Researcher: The target is a ferric uptake regulator from Sinomicrobium, or possibly one domain of it, belonging to the Fur family of metal-sensing transcriptional regulators. The site is a surface of helices, strands and loops, and the binder is a nanobody, numbered sequentially rather than by an antibody scheme.

The target sequence: MSAAMTPVNKDIENLLRSHRLKRTSARMEILSLLLGSSHTISYNDISDALGDNFDKSTVYRTLNSFEEKGIIHAVNDGTGGIKYAVTREEGREAHVHFKCDNCSQTYCLPDTKIPNVKAPRGFVIKNSSLLINGTCKYCS

The starting nanobody: EVQLVESGGGLVQAGGSLRLFCAASGFTVGTFAMAWLRQAPGKRREWVALIDIFGRAKYADSVKDRFTISRDNAKNTVSLQMNSLKPEDTAIYFCAREYYMETDLWGQGTQVTVSS

Backbone model:
Amino acid sequence: MSAAMTPVNKDIENLLRSHRLKRTSARMEILSLLLGSSHTISYNDISDALGDNFDKSTVYRTLNSFEEKGIIHAVNDGTGGIKYAVTREEGREAHVHFKCDNCSQTYCLPDTKIPNVKAPRGFVIKNSSLLINGTCKYCS
Amino acid sequence: EVQLVESGGGLVQAGGSLRLFCAASGFTVGTFAMAWLRQAPGKRREWVALIDIFGRAKYADSVKDRFTISRDNAKNTVSLQMNSLKPEDTAIYFCAREYYMETDLWGQGTQVTVSS
């Protein structure tokens, strides 16, 4: 069997190596789901797709490790839980997302910039996020 | 090598039907969101249909209720059933792989011509 009939395993292995993580089955499968998706996906989507292959604590810890390393980021779009996506620009602290009101899917907008916001003296900005609502290209 | 090859295009009269096929090699279609796009002469490429990794399908408004995207994991193919064709559907149709909301792979396309 060639790697040609599986997810982009080389890209996933390179991503793990660049963040100093060893390959495991859980890491490979979770990143494959995230990279193959056209939108952010929920913990439940990931857990359901993996079935009984991994217990829920393994999935949760793997997602936390990826988030800590900056491989993925979490989005709360108000639809009942946290969604995840692979972070395209390493070290980026500000993320713009688009929630479709028709299909309830949330997309990353990596080329869209959050405006520079100045905080009053003594306030320190740690991160910023922007959620835009509308109709996605797949529903319009 | 990783590639997509479209087939099934041709000339059909308005109101007719065609079924396009997209054969993937070098990867498994079920692990990526897959799409059909089209480009008419002098027009920009537009998306037509998408099937995500969970099997959920979406359609452009112009083709909704006339076109059906489907996936056959055993044959490693994606297909597009096109019914009630109109001259406005005349275009080169491309099969595409979506990688994190970007098209990162597409084929050479197959011509669909709908005559009145």

Modeller: All structures and binding outcomes here are computed, not measured. The site includes the target's V8, the stretch from L33 to I41, D45, R88, C108 and Y138. Each step is compared with the template, meaning the best design so far.

Researcher: If Y99W in CDR3 were the only difference from the starting design, would binding remain the same?

Modeller: No, it is predicted to fall sharply. The tyrosine rests against the target's V8 and L35, whereas with tryptophan the nanobody finds no reliable placement. The larger ring may not fit there.

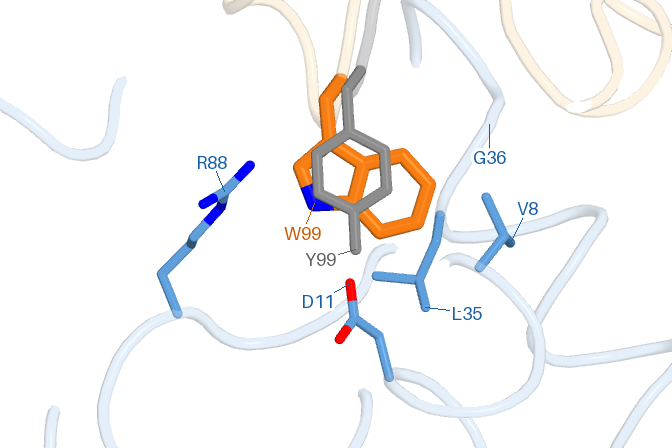
Y99W beside the target's V8, D11 and L35, with the old side chain gray, the new one orange and target residues blue. Only one of the repeated predictions is pictured each time, with dashes for its possible hydrogen bonds; the text goes by what most predictions agree on, which may be fewer bonds.

Researcher: If the binder carried Y100F, next door in CDR3, would binding get stronger?

Modeller: No, predicted binding stays about the same, and the template stands. Both rings lie against the target's V86 and R88, and both residues make a backbone-to-backbone hydrogen bond with L35. Phenylalanine adds packing on L35 and a backbone hydrogen bond to R88, without net benefit. The hydroxyl seems dispensable.

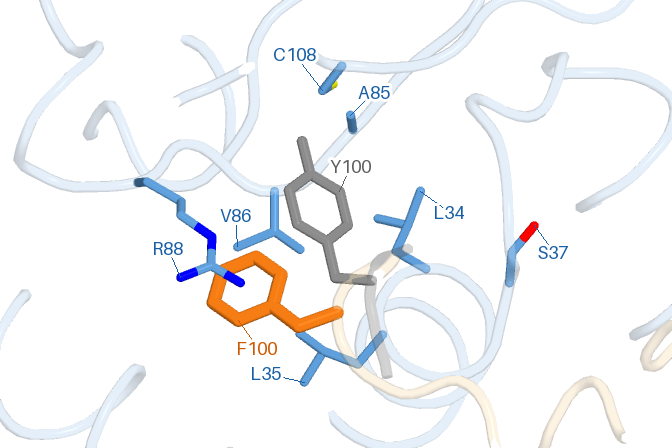
Y100F with the target's L35, V86 and R88.

Researcher: What does R56K+M101Q, in CDR2 and CDR3, do to affinity?

Modeller: It raises predicted affinity, and this becomes the template. Methionine lay against the target's S38, H39 and C108; glutamine keeps the C108 contact and hydrogen-bonds to that residue's backbone. Lysine gives up arginine's salt bridge to the target's D45 and finds no lasting partner, while the binder's D61 slips off S140. The new hydrogen bond plausibly helps, but the changes come together, so neither can take the credit.

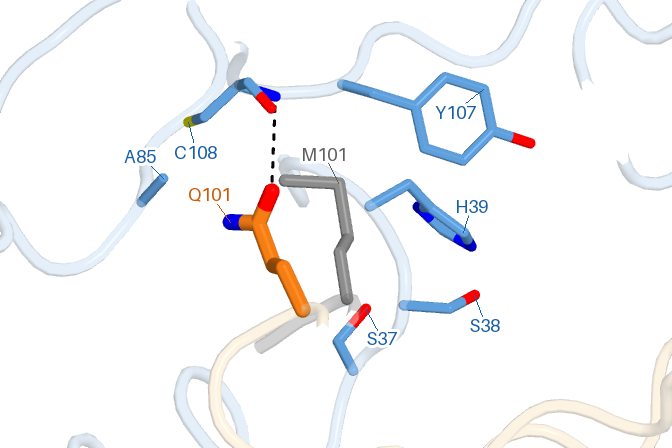
M101Q with the target's S38, H39 and C108.

Researcher: I need a binder at least as good as the template. Does Y100N clear that bar?

Modeller: Yes, it is predicted to surpass it by a wide margin, and it is carried forward. Asparagine keeps the backbone bond to the target's L35 and the packing on L35 and R88, but leaves V86. Elsewhere, the binder's V2 reaches P7 and its E98 loses a hydrogen bond to Y138. These contacts hardly explain so large a gain; perhaps a small polar side chain lets CDR3 settle better than a ring does.

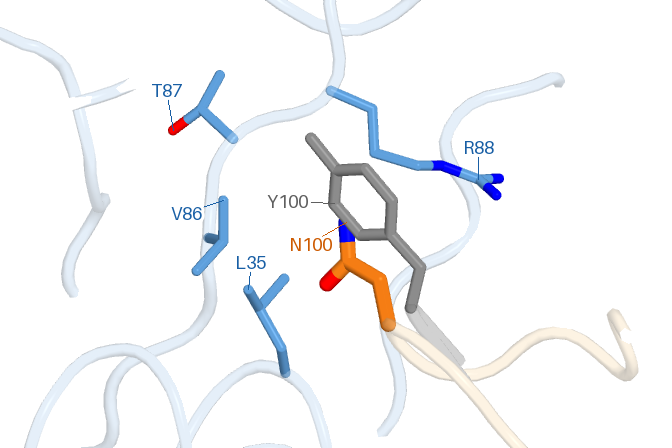
Y100N with the target's L35, V86 and R88.

Researcher: Is Y99D worth pursuing for binding?

Modeller: No, it is predicted to bind far worse. In this template, tyrosine packs against the target's V8 and L35 and hydrogen-bonds to D11. With aspartate, no dependable complex forms. It probably covers too little of those nonpolar side chains and brings a negative charge near D11. Taken with tryptophan, this suggests a need for tyrosine's particular size and hydroxyl.

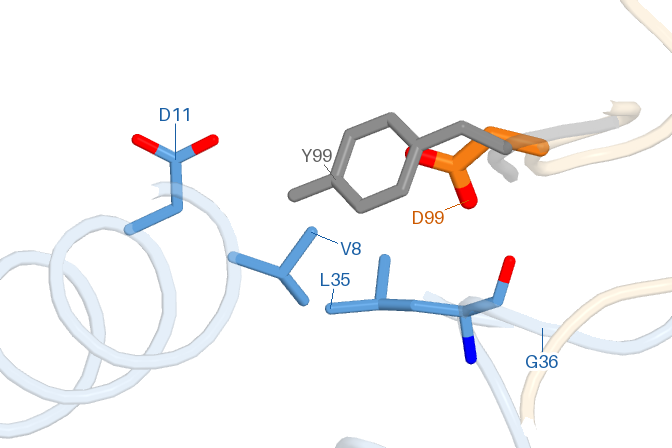
Y99D, laid onto the earlier design's pose, with the target's V8, D11 and L35.

Researcher: With T31L+T103I, in CDR1 and CDR3, would binding remain the same?

Modeller: No, the prediction is a steep drop. The binder's T31 only grazes the target's S32 and G36, and its T103 has no consistent contact, yet the variant's placement becomes uncertain. Such slight contacts don't explain that, and either nonpolar replacement could be responsible.

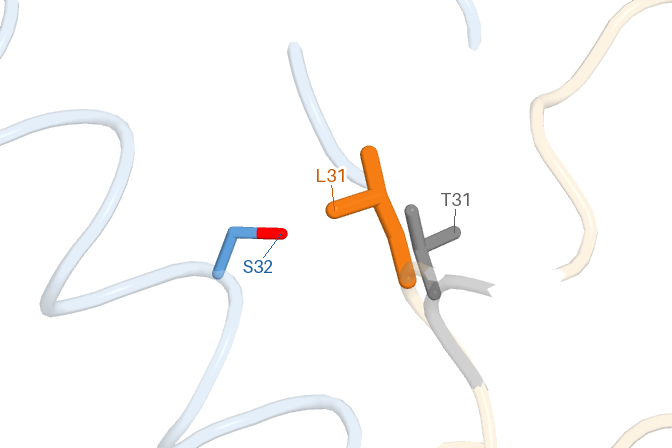
T31L with the target's S32.

Researcher: Would T28S in CDR1 strengthen binding?

Modeller: No, it is expected to stay about level, so T28 remains. Neither threonine nor serine holds a contact with the target, so the missing methyl group probably matters little. The binder's E102 moves away from the like-charged D111 on the target, with no evident benefit.

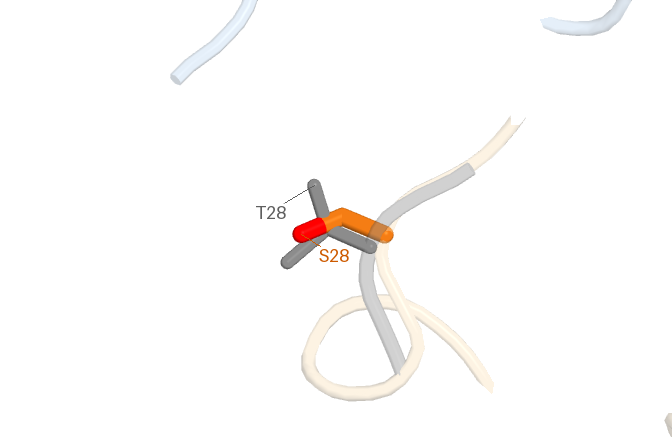
T28S, with no target residue close enough to be drawn.

Researcher: What does L50S in CDR2 do to affinity?

Modeller: It lowers predicted affinity greatly. Serine still touches the target's Y138, as leucine does, but nearby binder residues lose their hold: I53 on S37, F54 on I41, and K58 its hydrogen bond to Y107. The binder's E98 regains its bond to Y138, which doesn't compensate. Leucine's bulk seems to support the seating of CDR2 as a whole.

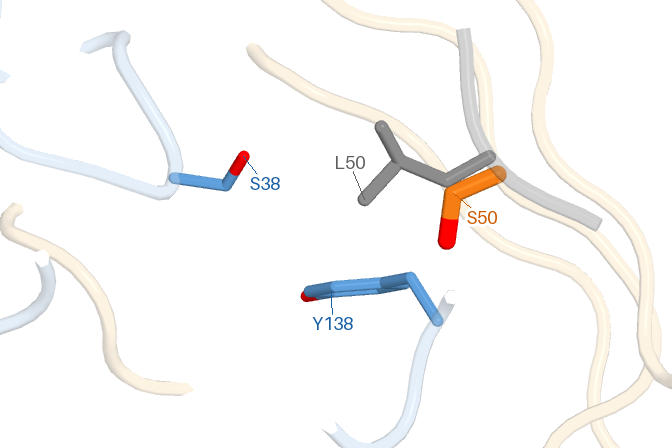
L50S with the target's S38 and Y138.

Researcher: Does E98L, in CDR3, at least match the template?

Modeller: Yes, it is predicted to surpass it, and becomes the new template. Glutamate only skims the target's L35, G36 and Y138, while leucine packs against S38. The binder's L50 now meets S38 too, and framework residue W47 hydrogen-bonds to the backbone of K137, although E102 loses its packing on R88. A likely reason is that a nonpolar side chain fills this space without the cost of partly burying a charge.

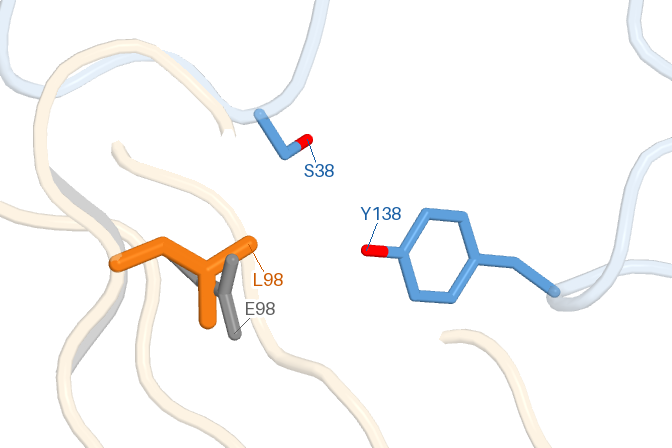
E98L with the target's S38 and Y138.

Researcher: Is G26A+Y59H, in CDR1 and CDR2, worth pursuing?

Modeller: Not for binding, which is predicted to be unchanged, so neither is kept. Glycine brushes the target's T6 and P7, and alanine just T6; tyrosine and histidine both graze Y138. The binder's N100 and E102 add contacts with R88 to no clear effect. Both changed positions appear peripheral.

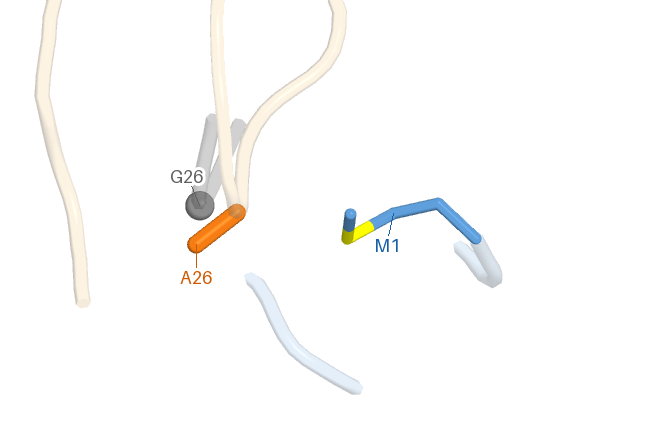
G26A with the target's M1.

Researcher: If L98D were the only difference, would binding hold steady?

Modeller: No, it is predicted to decrease. Leucine's packing on the target's S38 gives way to glancing contacts with L35, G36, S38 and Y138. The L50 and W47 contacts that arrived with leucine disappear, and the binder's gains elsewhere, including a salt bridge from E102 to R92, don't make up for it. Both acidic residues trail leucine here, supporting a preference for nonpolar packing.

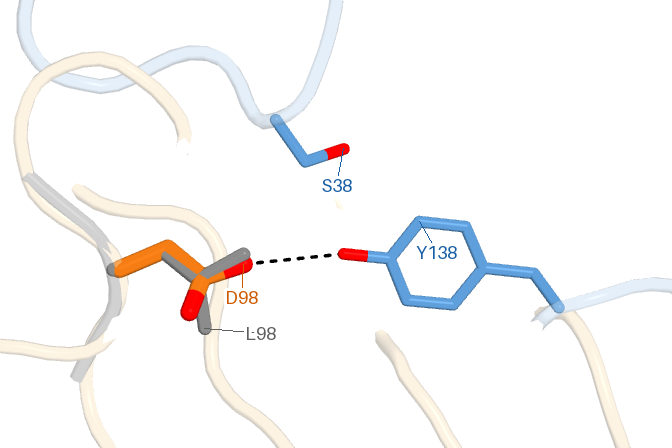
L98D with the target's S38 and Y138.

Researcher: If the binder carried T31N+Q101M, would it bind more strongly?

Modeller: No, predicted binding weakens instead. Asparagine skims the target's S32 and G36 just as threonine does. Methionine keeps glutamine's packing on S38, H39 and C108 and extends to T40 and Y107, but its side chain cannot supply the hydrogen bond to the C108 backbone. That bond may be worth more than broader packing, though T31N could also contribute.

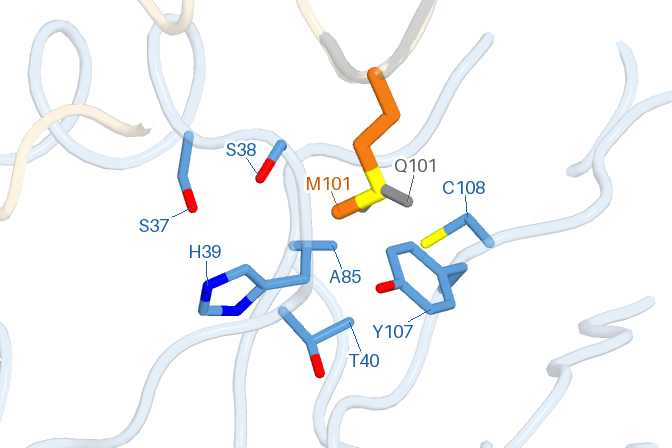
Q101M with the target's S38, H39, T40, Y107 and C108.

Researcher: What does D52H in CDR2 do to affinity?

Modeller: Nothing meaningful; computed affinity holds steady and D52 stays. Aspartate lies at the fringe of the target's S38, H39 and Q105, whereas histidine packs against and hydrogen-bonds to S37 and H39. The binder also gains contacts with A49, R88 and R92, but its L50 leaves S38. The gains and the loss may cancel; a busier interface need not be a better one.

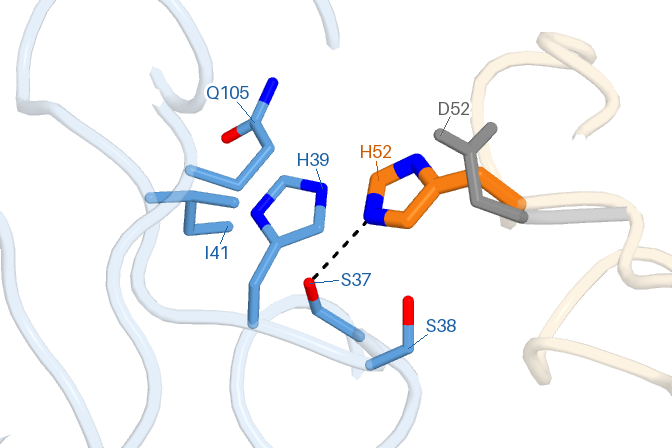
D52H with the target's S37, S38 and H39.

Researcher: Is N100L+Q101H at least as good as the template?

Modeller: No, it is predicted to fall far short. Leucine retains asparagine's contacts with the target's L35 and adds V86 and R88, much like the earlier rings. Histidine adds packing on T40 and hydrogen-bonds to the backbone of H39 instead of C108. The binder's F32 gains G36, while L50 loses S38. A nonpolar residue at 100 or the redirected bond could each be costly, and this step cannot separate them.

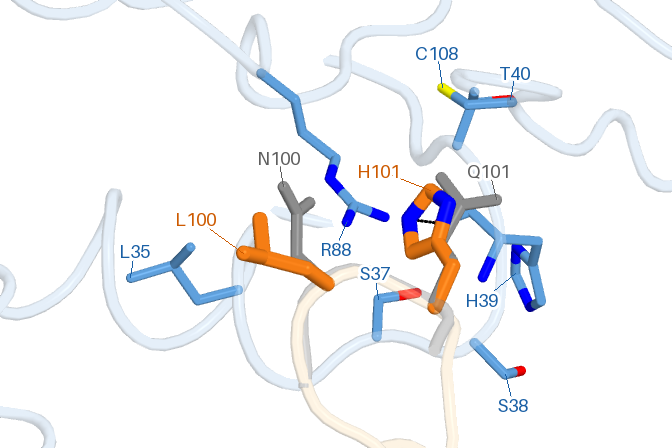
N100L+Q101H with the target's L35, H39, R88 and C108.

Researcher: Is F54L+N100V, in CDR2 and CDR3, worth pursuing?

Modeller: No, its modelled binding is much worse. Phenylalanine spans the target's I41 and D45, but leucine reaches only D45. Valine keeps asparagine's backbone bond to L35 while shifting its packing from L35 to R88, and the binder's F32 again meets G36. Uncovering I41 may hurt, as may a branched nonpolar residue at 100; their shares are unknown.

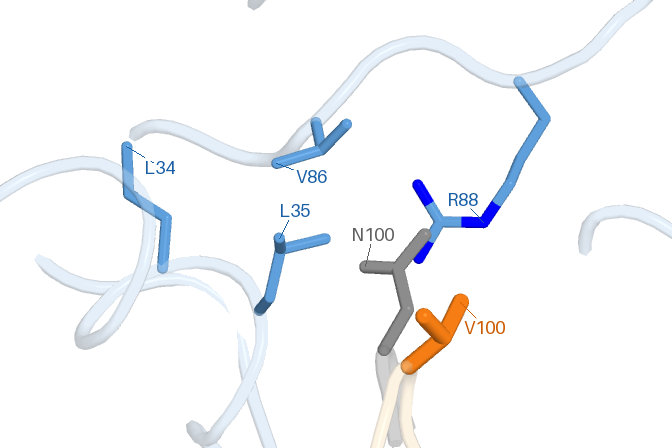
N100V with the target's L35, V86 and R88.

Researcher: With F54H+Q101M, would binding remain the same?

Modeller: No, it is predicted to decline severely. The template has F54 against the target's I41 and D45, and Q101 bonded to the C108 backbone, but the variant has no trustworthy placement to inspect. The earlier variant containing Q101M still docked, which casts suspicion on the smaller, more polar ring at 54, or on the combination.

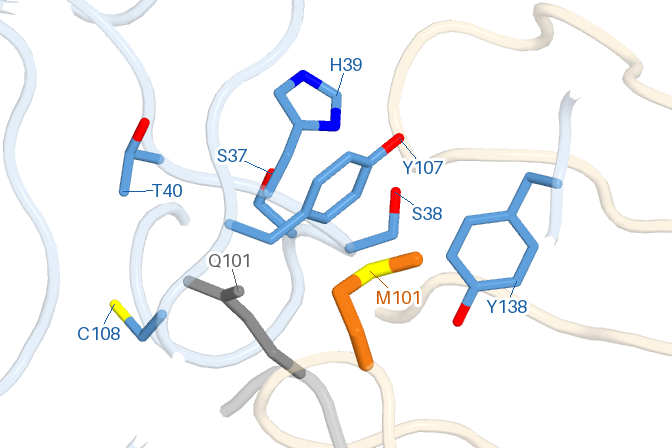
Q101M, laid onto the earlier design's pose, with the target's S38, H39 and C108.

Researcher: Would N100F make binding stronger?

Modeller: No, it is predicted to weaken. Phenylalanine preserves asparagine's contacts with the target's L35, adds packing on V86 and R88, and makes a backbone hydrogen bond to R88, while the binder's L50 loses S38. This single change again favors asparagine over a ring, suggesting that extra contact here comes at a cost to the neighboring fit.

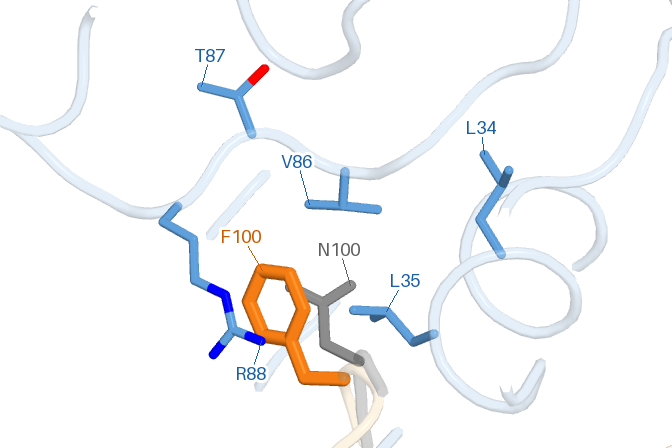
N100F with the target's L35, V86 and R88.

Researcher: Which design comes out best overall?

Modeller: The one carrying R56K+E98L+Y100N+M101Q. It is predicted to bind far better than the start, with a confidently modelled interface.

Its sequence: EVQLVESGGGLVQAGGSLRLFCAASGFTVGTFAMAWLRQAPGKRREWVALIDIFGKAKYADSVKDRFTISRDNAKNTVSLQMNSLKPEDTAIYFCARLYNQETDLWGQGTQVTVSS

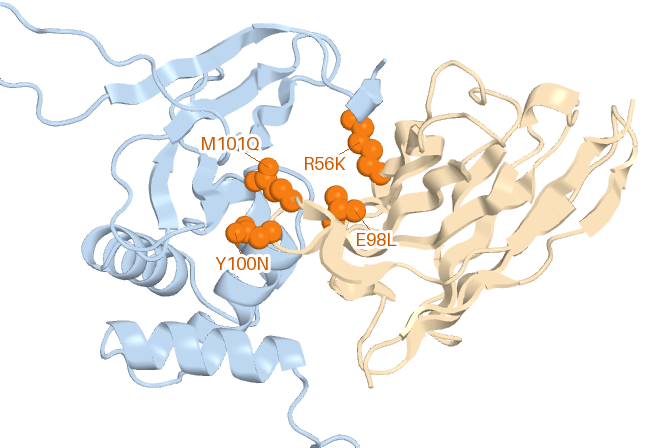
The final complex, with the target pale blue, the binder pale orange and side chains that differ from the start as orange spheres.

Researcher: What does this target want from a binder?

Modeller: The predictions favor a CDR3 with nonpolar leucine at 98 against the target's S38, tyrosine at 99 over V8 and L35 with its hydroxyl toward D11, and small, polar asparagine at 100, whose backbone pairs with L35. Glutamine at 101, bonded to the C108 backbone, also looks favorable, though it is never changed alone.

In CDR2 they favor leucine's bulk at 50, against the target's S38 and Y138, and probably phenylalanine at 54 over I41. Around these, the binder's A33 pairs its backbone with G36, W47 and K58 flank Y138, and E102 forms a salt bridge with R88, all without being tested. Binder positions 26, 28, 52 and 59 tolerate the changes tried.

The predictions argue against acids at 98, tryptophan or aspartate at 99, serine at 50 and rings at 100. Less certainly, they also disfavor leucine or valine at 100 and the pairing T31L+T103I. Added contacts alone are a poor guide here, especially when they come with the loss of packing around the target's S38.